# Side-chain substitutions in an antibody Fv modelled against a HicA family toxin

The target was a bacterial HicA family toxin from a type II toxin-antitoxin system, with the sequence: MRRDKLLEKMRNNPRDDWRIADVEKLARRYGFSISRPGGGGSHVTLRHDSGSKLTIPDHRPIRPVYIRRLVKMIDQLEV

The starting Fv was: VH: EVQLQESGPSLVKPSQTLSLTCSVTGDSITRHQWNWIRKFPGNKLEYMGYIYKNGNTYYNPSLESRISITRDTSKNQYYLQLNSVTTEDTATYFCARVVLLIGLDYWGQGTTLTVSS VL: QAVVTQESALTTSPGETVTLTCRSSTGAVADGYPVNWVQEKPDHLFTGLIGGMGIRIPGVPARFSGSLIGDKAALTITGAQTEDEAIYFCALRIDRNYVFGGGTKLTVL

The site combined the target's N-terminus (Met1 to Asp4), a helical stretch including Lys25, Arg28, Arg29 and Tyr30, the His48 to Gly51 turn, and the C-terminus. Initially, VH Tyr50, Tyr52, Asn54, Asn56 and VL Arg96 surrounded target Asp49. VH Leu100 and Leu101 lay against target Tyr30, and VL Tyr33 and Pro34 against target Arg28.

All structures and outcomes here were computed, and none was measured in an assay. Antibody residues are labelled VH or VL and numbered sequentially along each chain.

## The heavy-chain loops and CDR-L2

Once VH G103R was made, the Fv was predicted to grip more loosely than the starting design, which remained the running best. The glycine had no steady target contact, and the arginine variant could not be docked reliably, leaving the cause unclear.

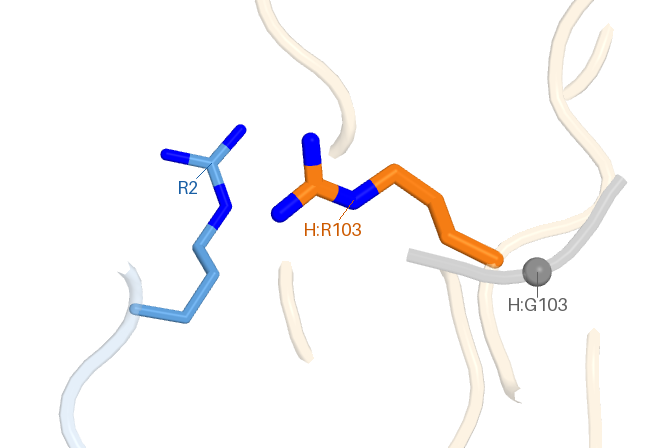
VH G103R is overlaid on the earlier pose near target Arg2, with the old side chain gray, the new one orange and target residues blue. Only one of the repeated predictions is pictured each time, with dashes for its possible hydrogen bonds; only those that persist from model to model count as bonds in the text.

The predicted result for VH Y50R was a large setback. The tyrosine had packed against target Asp49 and hydrogen-bonded to it, whereas the variant had no dependable pose. Arginine offered a complementary charge, but its flexible chain may have been a poor replacement for the ring.

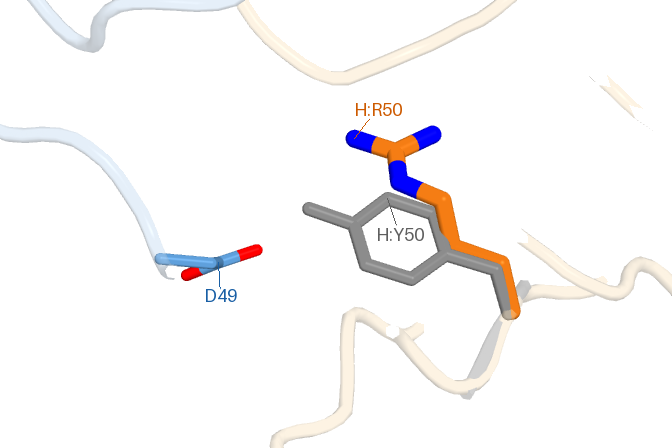
VH Y50R is overlaid on the earlier pose beside target Asp49.

Carrying VL I55F, the Fv was modelled to bind like the running best. The isoleucine had grazed target Arg3, and the phenylalanine rested on target Arg2. This added packing brought no evident benefit, and the substitution was not kept.

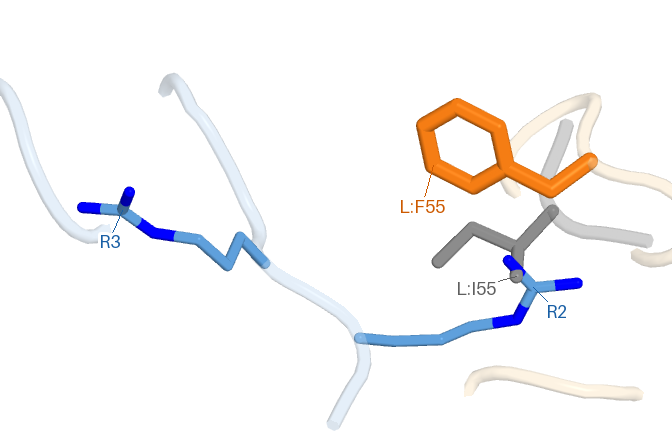
VL I55F is shown with target Arg2 and Arg3.

VH K53G was expected to make binding neither stronger nor weaker, and was set aside. The lysine's faint contact with target Leu77 and Val79 disappeared, while packing changed a little elsewhere. The side chain apparently contributed little in this pose.

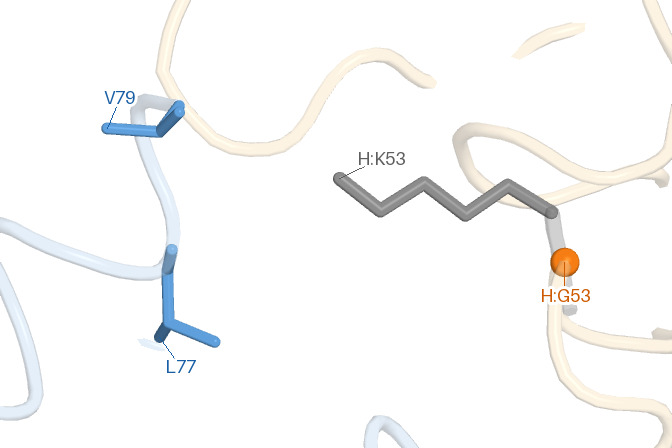
VH K53G is shown with target Leu77 and Val79.

With VH I102L in place, the predicted grip was tighter, and this candidate became the running best. Neither isomer touched the target steadily, so contacts did not explain the gain. Moving the branch away from the backbone may have helped CDR-H3 settle.

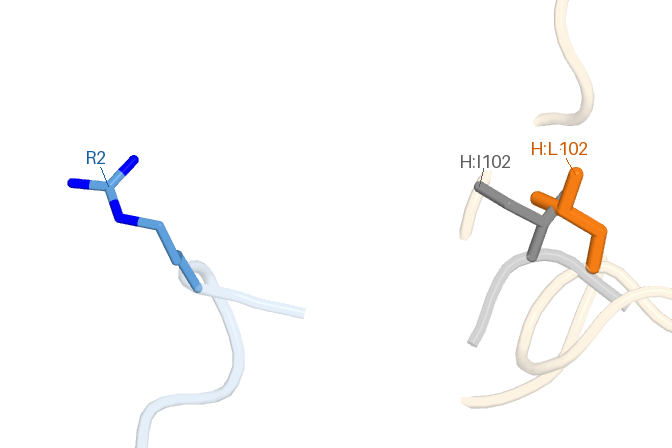
VH I102L is shown near target Arg2.

## The Asp49 and Tyr30 patches and their surroundings

VH Y52D + VH L101F + VL R96K amounted to a large predicted setback, with no trustworthy pose. The original residues had supplied, respectively, packing on target Asp49 and Ser50, packing on target Tyr30, and a salt bridge to Asp49. A new carboxylate near Asp49 could have been repulsive, but no single substitution could be blamed.

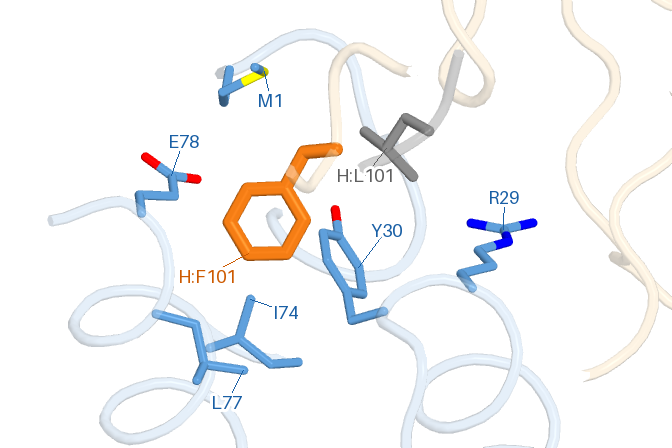
VH L101F is shown with target residues including Arg29, Tyr30, Leu77 and Glu78.

Carrying VH G103R, now alongside VH Leu102, the Fv was computed to bind worse than the running best. Unlike the glycine, the arginine brushed target Met1. The pose shifted, and VH Lys53 gained backbone hydrogen bonds at the target's C-terminus. However, target Asp49 lost its salt bridge with VL Arg96 and its hydrogen bond with VH Asn54, which may have outweighed those gains.

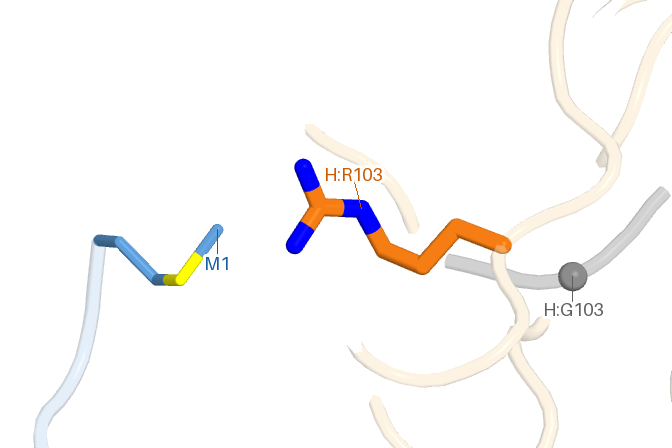
VH G103R is shown with target Met1.

VL G54Y was expected to weaken binding. Neither glycine nor tyrosine made steady target contact, and neighbouring VL Met53 stopped packing on target Arg29. In this background, the ring seemed to disturb CDR-L2 without finding a partner.

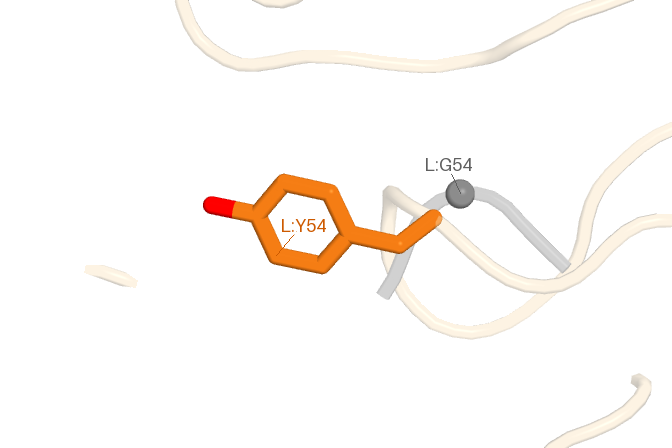
VL G54Y is shown, with no target residue close enough to draw.

Once VL G32Q + VL M53W + VL R96L were made, the modelled grip loosened and the pose moved. The glutamine only skimmed target Arg28, much as the glycine had. The tryptophan traded methionine's packing on target Asp4 and Arg29 for packing and a backbone hydrogen bond at Arg28. The leucine lay against target His48 and Asp49 but could not form arginine's salt bridge, one possible cost among several.

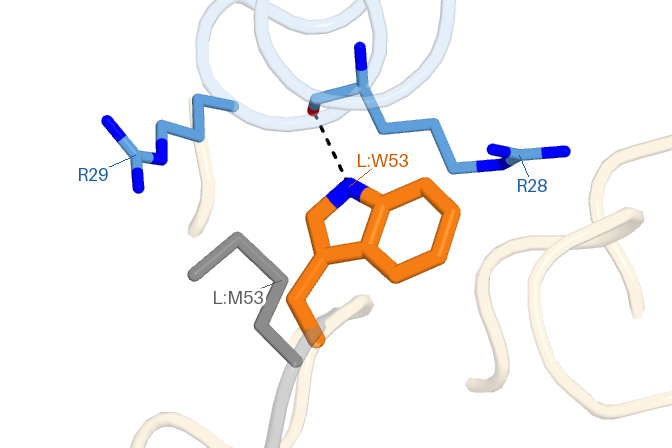
VL M53W is shown with target Arg28 and Arg29, with the old binder overlaid on the new pose.

The prediction for VL R93T was a neutral change, and it was not retained. The arginine had just reached target Gly31, and the shorter threonine made no steady contact. The position seemed peripheral at this stage.

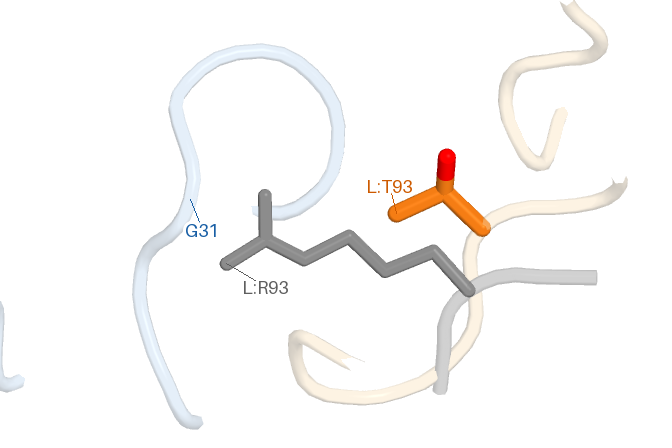
VL R93T is shown with target Gly31.

## The target's N-terminus and Arg29

Carrying VH G103R + VL G54Y + VL I55F, the Fv was predicted to bind better and became the running best. None of the replaced residues had steady target contacts. In a shifted pose, VH Arg103 packed on target Met1, VL Tyr54 grazed target Arg2 and Arg29, and VL Phe55 packed on target Asp4 and Arg29. VH Leu102 also reached target Arg29 and Gly31. No member of the trio had helped alone, so the gain probably depended on their combination and the new pose.

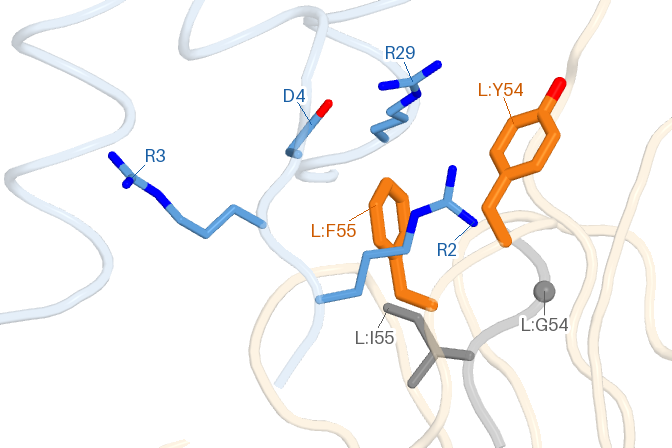
VL I55F and VL G54Y are shown with target Arg2, Arg3, Asp4 and Arg29.

There was reason to expect weaker binding from VH L101I. The isoleucine kept leucine's packing on target Tyr30 and added target Arg29, so no lost contact explained the result. Branching next to the backbone may have suited this spot less well.

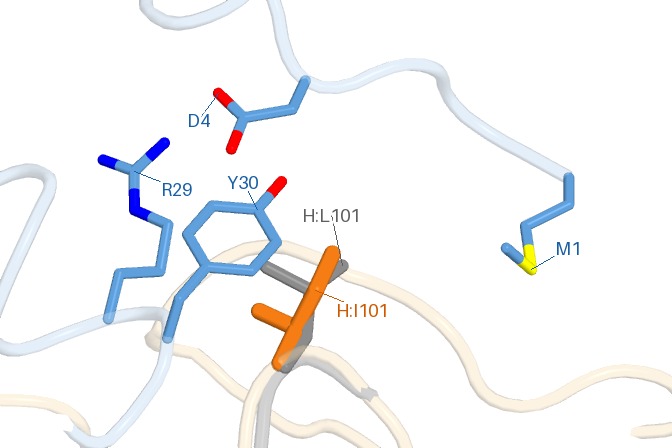
VH L101I is shown with target Met1, Asp4, Arg29 and Tyr30.

After VL F55Y, the computed grip was looser. The ring still lay on target Asp4, but a hydrogen bond replaced its packing on target Arg29, and VH Arg103 left target Met1. The hydroxyl may not have repaid the cost of shedding its water.

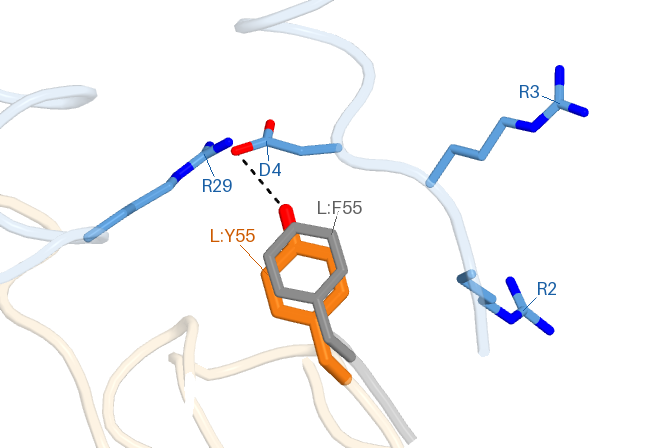
VL F55Y is shown with target Arg2, Arg3, Asp4 and Arg29.

## CDR-L1 and CDR-L2 along the basic surface

VL G32T was a predicted improvement and was carried into the running best. The glycine had no steady contact, and the threonine only brushed target Arg28. Farther away, VH Tyr50 switched its hydrogen bond to the backbone of target Asp49, VH Asn54 moved to target Ser50, and VH Arg103 lost target Met1. The benefit was probably indirect, perhaps through a stiffer CDR-L1.

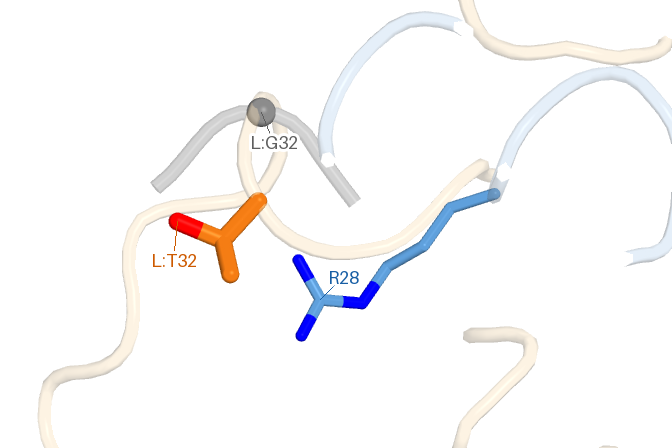
VL G32T is shown with target Arg28.

Carrying VL T32N, the Fv was modelled to bind far worse than the running best. The asparagine made more contact than the threonine, packing on target Lys25 and Arg29 and hydrogen-bonding to the latter. VH Tyr50 and Asn54 reverted to their earlier bonds, and VL Arg96 paired with target Asp49. These contacts did not account for so large a loss.

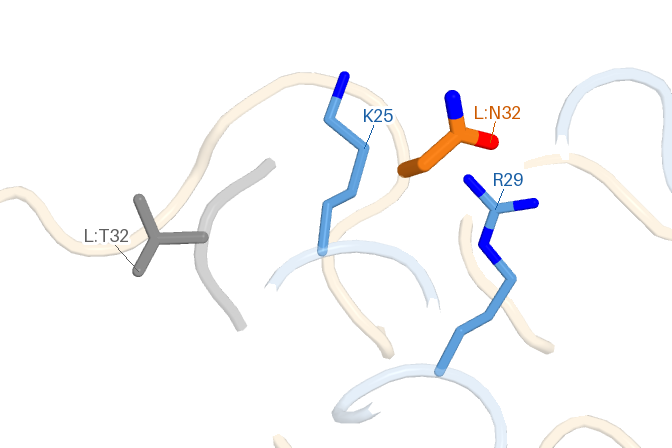
VL T32N is shown with target Lys25 and Arg29, with the old binder overlaid on the new pose.

VH L101N + VL Y54F + VL F55N were expected to weaken binding. VH Asn101 kept target Tyr30 but lost target Arg29, and VL Phe54 only grazed target Arg2, on which the tyrosine had packed. VL Asn55 gave up target Asp4 while gaining target Met1 and a backbone hydrogen bond to Arg2. Reduced hydrophobic surface was a plausible cause, although the individual effects were not separated.

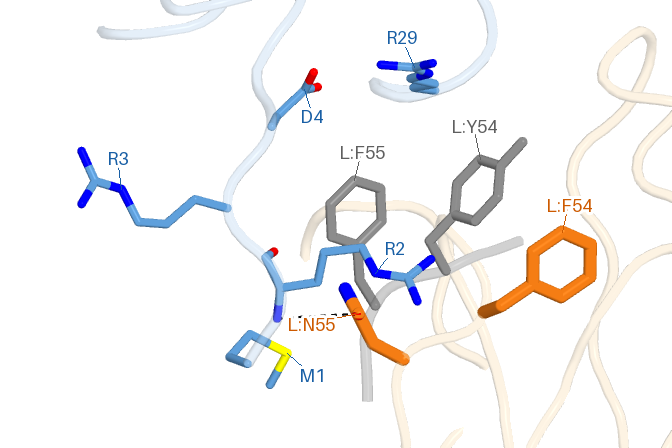
VL F55N and VL Y54F are shown with target Met1 to Asp4 and Arg29.

## The side chains around Asp49

Once VL R93H was made, the predicted grip was about as tight as that of the running best, which stayed unchanged. The arginine had by then formed a salt bridge with target Asp49. The histidine hydrogen-bonded to Asp49 and packed on target Gly31, which, with some rearrangement elsewhere, apparently compensated.

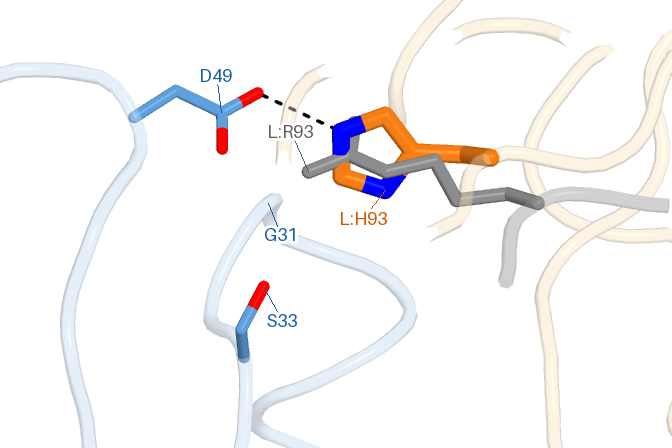
VL R93H is shown with target Gly31, Ser33 and Asp49.

VH Y50F was computed to be neutral and was not adopted. The ring still packed on target Asp49 but lost the hydrogen bond to its backbone, while VH Gln33 gained a bond to that residue. Together with the Y50R result, this suggested that the ring mattered more than the hydroxyl.

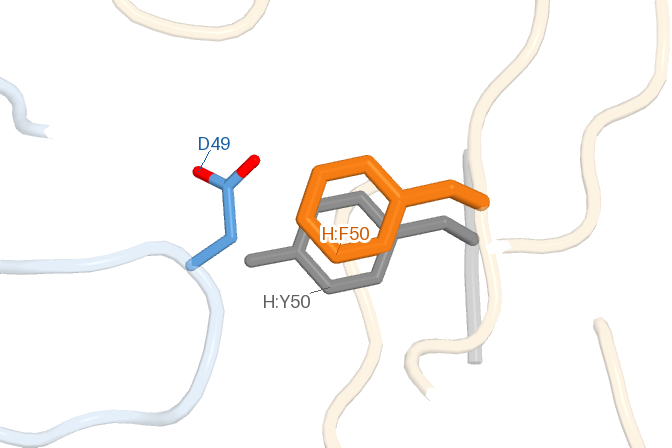
VH Y50F is shown with target Asp49.

## The assembled interface

The best design overall carried VH I102L + VH G103R + VL G32T + VL G54Y + VL I55F. It had a confidently modelled interface and was predicted to bind far better than the starting Fv.

Its sequence was: VH: EVQLQESGPSLVKPSQTLSLTCSVTGDSITRHQWNWIRKFPGNKLEYMGYIYKNGNTYYNPSLESRISITRDTSKNQYYLQLNSVTTEDTATYFCARVVLLLRLDYWGQGTTLTVSS VL: QAVVTQESALTTSPGETVTLTCRSSTGAVADTYPVNWVQEKPDHLFTGLIGGMYFRIPGVPARFSGSLIGDKAALTITGAQTEDEAIYFCALRIDRNYVFGGGTKLTVL

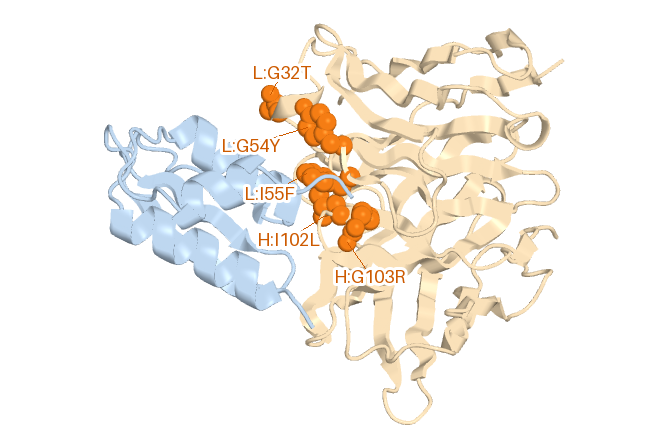
The whole complex is shown with the target pale blue, the binder pale orange and the side chains that differ from the start as orange spheres.

Around target Asp49 and Ser50, the predictions favored an aromatic ring at VH 50 and a hydrogen-bond donor, arginine or histidine, at VL 93. VH Tyr52, Asn54 and Asn56 completed this patch. Leucines at VH 100 to 102 covered target Arg29, Tyr30, Leu77 and Glu78, with leucine preferred over isoleucine at both 101 and 102. Along the target helix, VL Asp31 paired with Lys25, VL Pro34 packed on Arg28 and Arg29, and threonine was the best residue tried at VL 32. At the target's N-terminus, the models favored VL Tyr54 and Phe55, introduced together with VH Arg103.

The predictions disfavored arginine at VH 50, asparagine at VL 32, a hydroxyl on the VL 55 ring, and VH Arg103 or VL Tyr54 introduced alone. They generally favored aromatic and leucine packing, including against charged target residues, and an extra hydrogen bond was no guarantee of tighter predicted binding.